Building a minibinder around a tryptophan on a YdhG-like protein

A tryptophan sits on a loop of our target, a YdhG-like domain-containing protein from Fibrisoma, offering a broad ring for a binder to lean against. Nearby are aromatic residues on strands and several lysines and arginines. Every structure and outcome here is computed, with binding judged from predicted interfaces and never measured.

The target: MTVDDYIENQLPSCQVLLRRLRQLILNAAPGITEKISWNVPFYTYRNQFVCYLNVLRNDESIDVAFLRGMELTDETGRLEDRGRKTVKSLVVRFLTAADEELVLTYLHEALLLNETQPRKA

The starting binder, 85 residues in three helices: GSEEAMEEAFEILDRLGERAAEIVEEYDPDNFADFGFDGEDLIWRAVEEAGLEEDEELLSRFVELANDRLEEVFREAAEEARRRR

Co-folded model of the target and the binder:
């Protein structure tokens, strides 16, 4: 299964959101790669996962999930931990310009984290 | 050299993955992909324990293959945990 296949299997409103989020992520920096991993689109930078996209079971909301979310500063409080220890998600049903700016802010911080504080030794 | 380290890394990864999968319990299906975080921990432990050299191309290839291998192990464990409910 490809990322294109994953997106095409979703309801139309989710396809629109996924395509825009995908574009924001892939354009955030050179060297970001994309692959279906753990059944969803995953994004990698410097050999470490950054985030994944997942259509939640309600078929309306998309999880932009940051694997190291607990390490992000999140001053707006928009990331949800949902009882998880490391991962935090921005849950998106619509994408306003403010939402897109927020995604980029979290994303750039997550990329910097992989660059300056890699999880390996 | 490097091929022996890579083979050892896969052997270590398989042992670590099987141990981690044994403790998989009930979980929210919306969060299955969170196992990617746990998988990365196991992968880097295997790299370190095997002394896999820092050939970037070799490491990138190992990381990709290792993640695919762990996905299958964790997927089966998760399905088994659901059947026990």
């Amino acid at each position: 299964m490809t990322v294109d296949d994953y997106i095409e299997n979703q309801l139309p409103s989710c396809q629109v959101l996924l395509r825009r989020l995908r574009q924001l992520i892939l354009n955030a920096a050179p060297g970001i790669t994309e692959k279906i991993s753990w059944n969803v689109p995953f994004y990698t930078y410097r050999n470490q996962f950054v985030c994944y996209l997942n259509v939640l079971r309600n078929d309306e909301s998309i999880d932009v999930a940051f694997l190291r979310g607990m390490e992000l500063t999140d001053e707006t409080g928009r990331l949800e931990d949902r009882g998880r220890k490391t991962v935090k998600s921005l849950v998106v049903r619509f994408l306003t310009a403010a939402d897109e700016e927020l995604v980029l802010t979290y994303l750039h911080e997550a990329l910097l984290l992989n660059e300056t504080q890699p999880r390996k030794a | 050299g490097s091929e022996e380290a890579m083979e050892e890394a896969f052997e270590i990864l398989d042992r670590l993955g099987e141990r981690a999968a044994e403790i998989v319990e009930e979980y929210d299906p919306d969060n299955f992909a969170d196992f990617g975080f746990d998988g990365e921990d196991l992968i880097w432990r295997a790299v370190e324990e095997a002394g896999l050299e820092e050939d970037e191309e070799l490491l990138s290839r190992f990381v990709e293959l290792a993640n695919d291998r762990l996905e299958e192990v964790f997927r089966e464990a998760a399905e088994e945990a659901r059947r026990r409910r």

The tryptophan is the target's W38, and the binder's F32, F35, N67, L70, E71 and F74 gather around it. The binder's A33 and F37 meet neighboring hydrophobic residues, while acids such as D34 and E40 pair with target arginines. A script picks the edits, always in the binder, and applies them to the best design so far, which I call the working design.

I'd call E7K/F35L/D41S a predicted winner for binding. On helix 2, leucine keeps the contact that phenylalanine made with the target's W38, and serine replaces a salt bridge to the target's R119 with a hydrogen bond. Position 7, on helix 1, stays out of contact. Elsewhere, the binder's E26 gains a salt bridge to the target's K85, while its D28 and D30 lose contacts. No single edit can take the credit, and all three enter the working design.

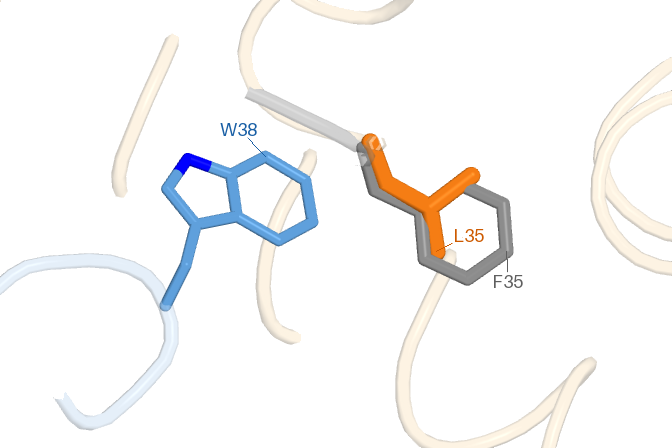
F35L beside the target's W38, with the old side chain gray, the new one orange and target residues blue. The close-ups each come from a single predicted structure, whose polar contacts are dashed; only those that persist from model to model count as bonds in the text.

For A21P/E48A/L58V, the binding prediction is strongly unfavorable. The model cannot place the binder with confidence. A21 on helix 1 and L58 on helix 3 have no steady target contact, and E48 on helix 2 only grazes the target's A121, so the contacts don't explain the result.

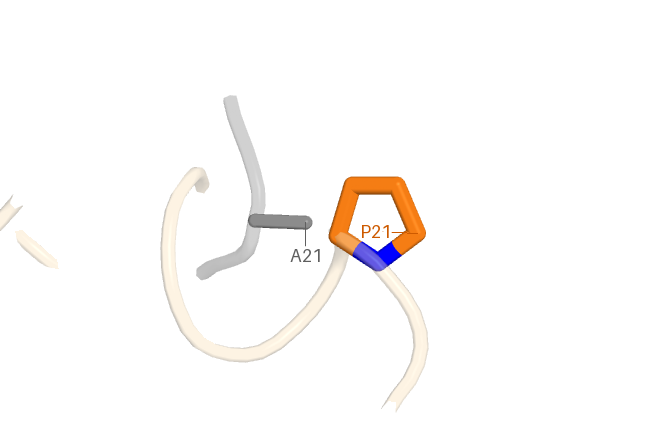
A21P, with no target residue close enough to draw.

Carrying F32L/L35M/F74E, the modelled complex appears far less stable than with the working design. No reliable pose emerges. All three original side chains, from helices 2 and 3, rest against the target's W38, and F32 also touches its N39. Removing two rings and adding a charge plausibly spoils the tryptophan's hydrophobic surroundings.

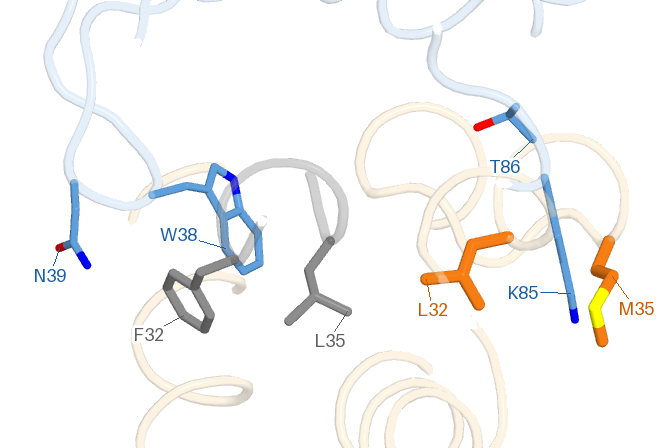
L35M and F32L laid onto the earlier pose, near the target's W38, N39, K85 and T86.

The G1S/A21P/D38E/E48A mutant is predicted to bind more avidly than the working design. None of the new residues, at the N-terminus and in helices 1 and 2, steadily touches the target. The binder's E40 adds packing against the target's R119, but the contacts say little about why. All four edits carry forward. Since A21P and E48A are tolerated here, L58V becomes the suspect in their earlier outing, perhaps through the binder's own packing.

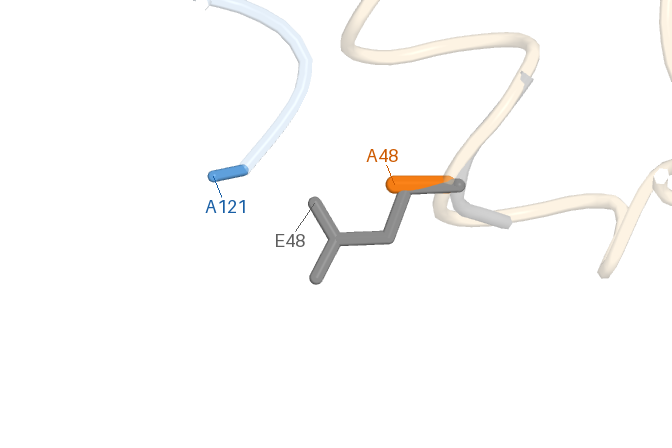
E48A near the target's A121.

I'd call A33L/E40I/R75Q a heavy loser for predicted binding. Its placement is uncertain. On helix 2, little A33 fits against the target's F42 and Y52, where leucine may be too large. E40 pairs with the target's R119 and hydrogen bonds to its F49 backbone, neither of which an isoleucine side chain can do. The edit on helix 3 also puts R75's hydrogen bond to the target's N39 at risk.

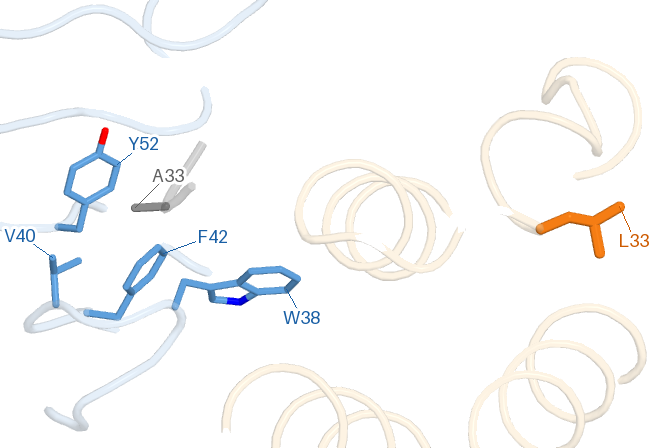
A33L laid onto the earlier pose, among the target's W38, V40, F42 and Y52.

The computed call on N67M/E71D/F74M, all on helix 3, is unfavorable for binding. Methionine at 67 lies against the target's W38 and F49 but gives up asparagine's hydrogen bonds to S37 and W38. D71 keeps the bond to that tryptophan's backbone while losing touch with the target's S37, and M74 still meets the ring. The E26 salt bridge also disappears. Greasy contact seems a poor substitute for polar bonds here, though the edits aren't separated.

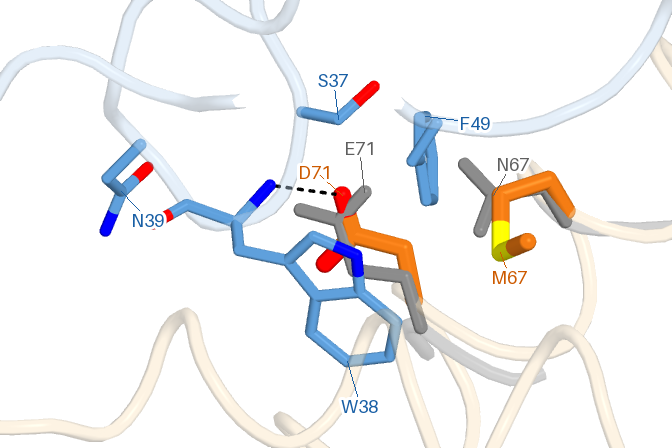
E71D and N67M beside the target's S37, W38, N39 and F49.

With F32E/F37Y/E40F/E64A, the predicted complex looks much less stable. The binder finds no convincing position. On helix 2, a charge replaces the ring beside the target's W38, F37 gains a hydroxyl near the target's L67 and T86, and the acid facing R119 goes. On helix 3, alanine cannot keep E64's salt bridge to the target's K35. Several of these could be costly.

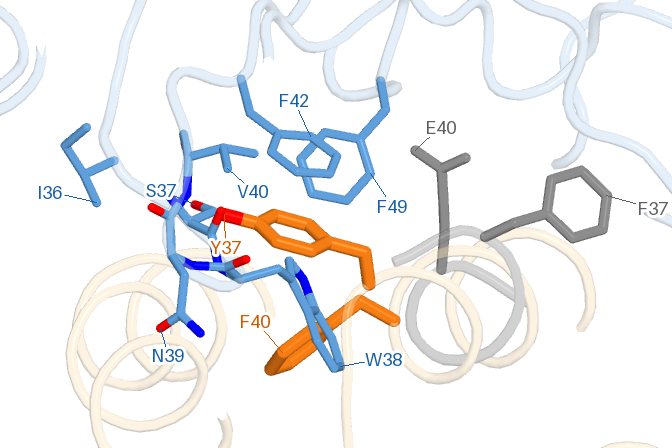
E40F and F37Y laid onto the earlier pose, with target residues including W38, F42 and F49.

The L35F/F37E/S41A/R75K mutant is expected to bind far less avidly. The pose shifts, and none of the four positions keeps a steady contact, whether with the target's W38, R119 or N39. Phenylalanine at 35 was accommodated in the starting binder, so I suspect F37E more: it puts a charge where a helix 2 ring lay against the target's L67, T86 and R119.

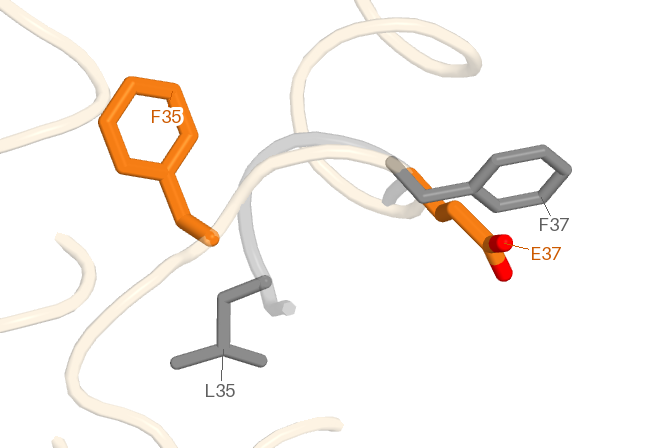
F37E and L35F, with the old binder laid onto the new pose and no target residue close enough to draw.

I'd rate E26K/E40M/L59F/N67T a big loser in the binding prediction. Reversing the charge at 26, on helix 1, ends the salt bridge to the target's K85. M40 still touches the target's F49 but loses the backbone hydrogen bond and the pairing with R119. On helix 3, T67 merely brushes the target's S37 and W38, while F59 settles against its N47. That added packing apparently cannot repay the lost polar bonds.

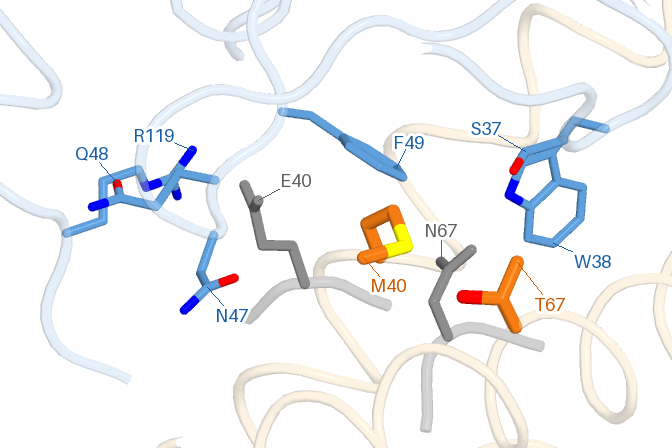
E40M and N67T with the target's S37, W38, N47, Q48, F49 and R119.

For A33V/L35W/G36L/E71Y, the modelled effect on binding is sharply unfavorable. No trustworthy pose comes back. Every edit adds bulk, three of them along helix 2, where A33 meets the target's F42 and Y52, L35 meets its W38, and G36 skims its W38, F49 and L67. Crowding is a reasonable guess. Tyrosine at 71 also removes the acid that bonds to the target's W38 backbone.

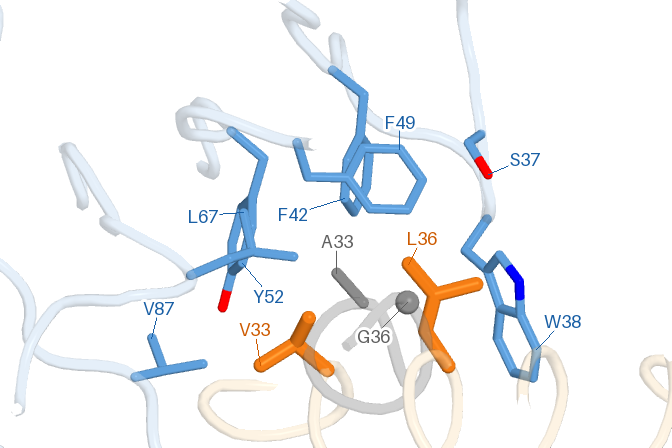
A33V and G36L among target residues including W38, F42, F49 and Y52.

Carrying F32L/E40Y/S41Q/V63Q, the computed complex appears far less stable. The model can't settle on an arrangement. Helix 2 loses a ring beside the target's W38, and both E40 and S41, which bond to the target's R119, give way to larger neutral residues. V63 on helix 3 hardly reaches the target's N47, making it a less obvious culprit.

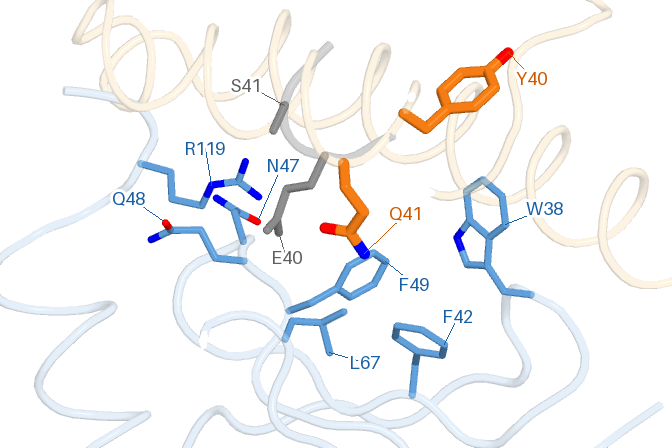
E40Y and S41Q laid onto the earlier pose, near target residues including Q48, F49 and R119.

The E26V/S60I/D68Q/E71T mutant should, by prediction, bind much less avidly. V26 and Q68 lose the salt bridges to the target's K85 and K35. Along helix 3, I60 cannot repeat serine's hydrogen bond to the target's N47, and T71 touches its W38 without bonding to the backbone. Each edit removes a polar link, and the losses probably add up.

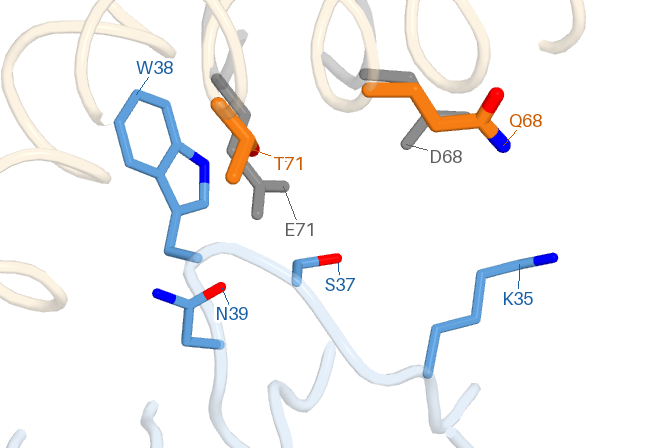
E71T and D68Q beside the target's K35, S37, W38 and N39.

I'd call E26D/F32L/E56R/E71K a predicted loser by a wide margin. Its pose is unreliable. The acid facing the target's K85 gets shorter, the ring at 32 goes, and E56, at the fringe by the target's N47, turns positive. Lysine at 71 seems particularly ill suited, since it cannot accept a hydrogen bond from the target's W38 backbone.

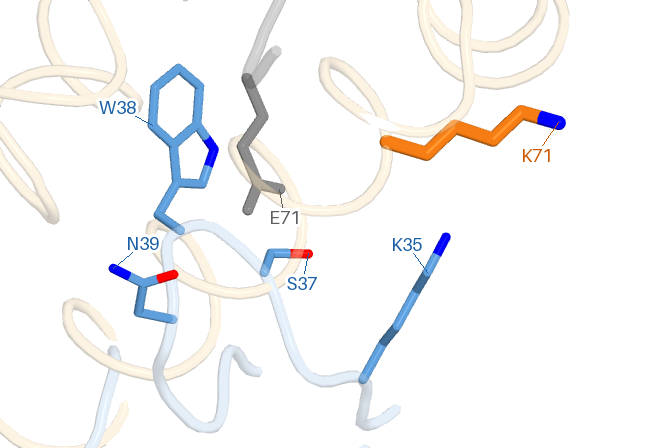
E71K laid onto the earlier pose, near the target's K35, S37, W38 and N39.

The predicted verdict on F32Y/A33L/N67V/E71L is very unfavorable for binding. The binder docks differently. Y32 leaves the target's W38 for its F49, and L33 leaves F42 and Y52 for the target's T44 and F49. V67 touches the tryptophan without hydrogen bonding, and L71 moves to the target's L67. Those helix 3 hydrogen bonds may help fix the binder's orientation.

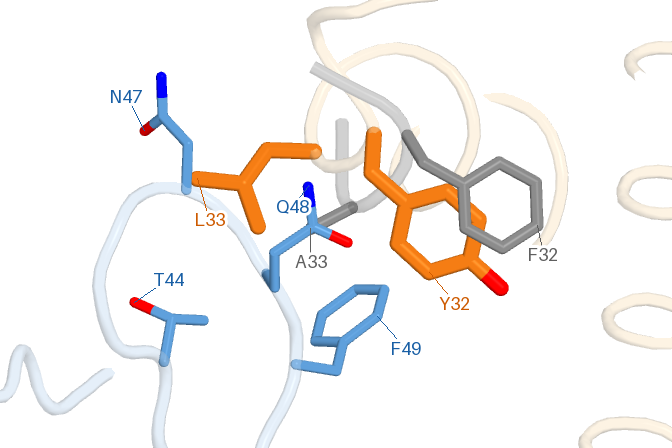
A33L and F32Y near the target's T44, N47, Q48 and F49, with the old binder laid onto the new pose.

With F37Y/D68E/E71D, the modelled complex appears about as stable as with the working design. Y37 keeps phenylalanine's contacts with the target's L67, T86 and R119. E68 retains the salt bridge to the target's K35, and D71 still bonds to its W38 backbone. Each edit preserves the ring or the charge, which likely explains the tie and makes F37Y and E71D weaker suspects in earlier losses. The working design stays unchanged.

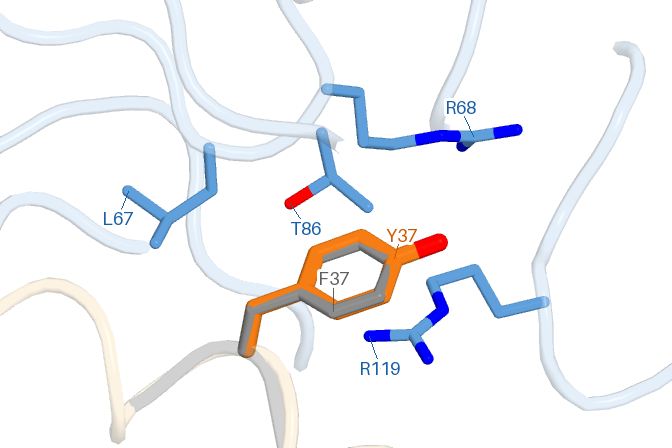
F37Y beside the target's L67, R68, T86 and R119.

The D34E/L35F/E38D/S41D mutant is predicted to bind far less avidly. It yields no dependable pose. Three of these helix 2 edits restore starting residues, which points toward D34E without proving it. D34 hydrogen bonds to the target's Y52, pairs with its R84 and touches its V87, an arrangement that one extra carbon could upset.

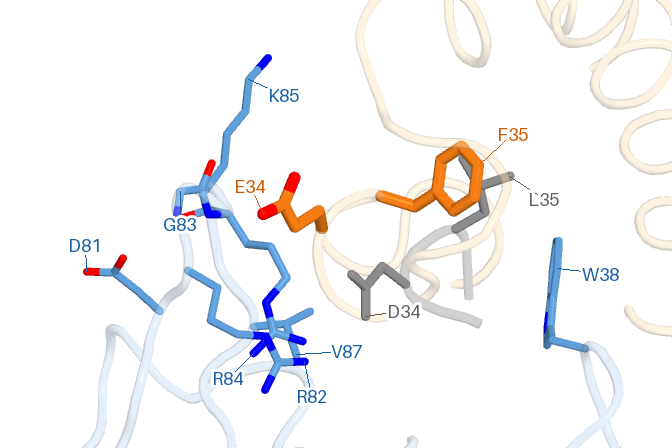
D34E and L35F laid onto the earlier pose, near target residues including W38, R84 and V87.

I'd call F37Y/E40Y/E54R/L59A a major loser for expected binding. The model has no firm placement for it. Tyrosine at 37 has been tolerated, E54 sits on a loop out of contact, and L59 only brushes the target's N47 and K120. Losing E40's bonds to the target's F49 and R119 is the likeliest cause, though L59A could also loosen the binder's fold.

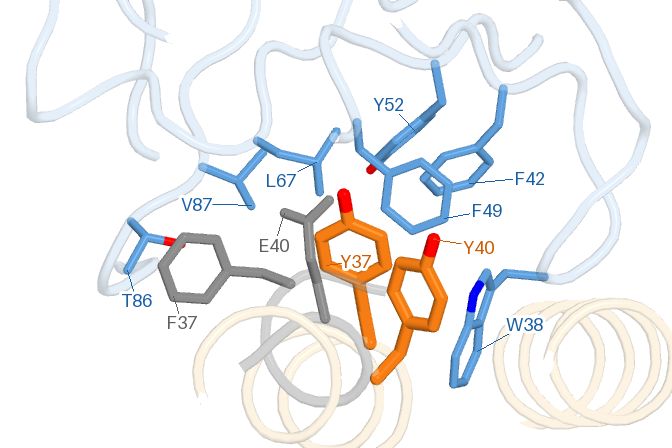
F37Y and E40Y laid onto the earlier pose, among target residues including F49, Y52, L67 and T86.

The best design overall is the fourth, carrying G1S/E7K/A21P/F35L/D38E/D41S/E48A relative to the start. Its modelled interface is confident, and its predicted binding is far better than the starting binder's.

The final binder: SSEEAMKEAFEILDRLGERAPEIVEEYDPDNFADLGFEGESLIWRAVAEAGLEEDEELLSRFVELANDRLEEVFREAAEEARRRR

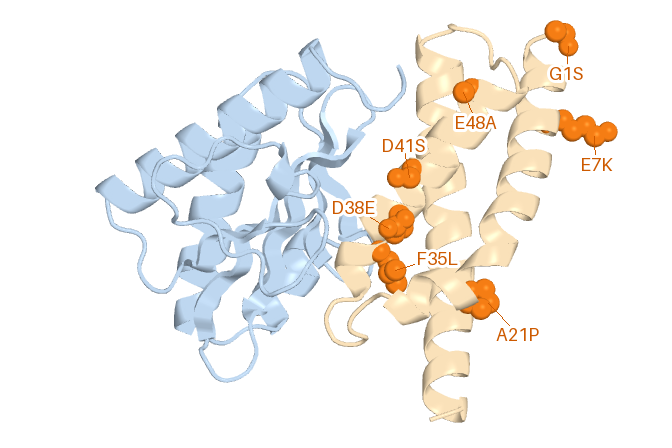
The final complex, with the target pale blue, the binder pale orange and side chains that differ from the start as orange spheres.

Because the edits came in groups, what this target wants has to be inferred from patterns. Around its W38, the predictions favor hydrophobic side chains, with binder F32, L35 and F74, alongside hydrogen bonds from N67 and an acid at 71. They favor small residues at binder positions 33 and 36 and an aromatic ring, phenylalanine or tyrosine, at 37.

The predictions also favor acids facing the target's positive charges: binder E26 for K85, D34 for R84, E64 and either acid at 68 for K35, and E40 for R119, with S41 beside it. Every design that replaces E40 or F32 fares far worse, although neither is ever changed alone. The changes to avoid, by these predictions, are charges in place of the rings, extra bulk where helix 2 lies close to the target, and hydrophobic residues in place of the hydrogen bonds and salt bridges.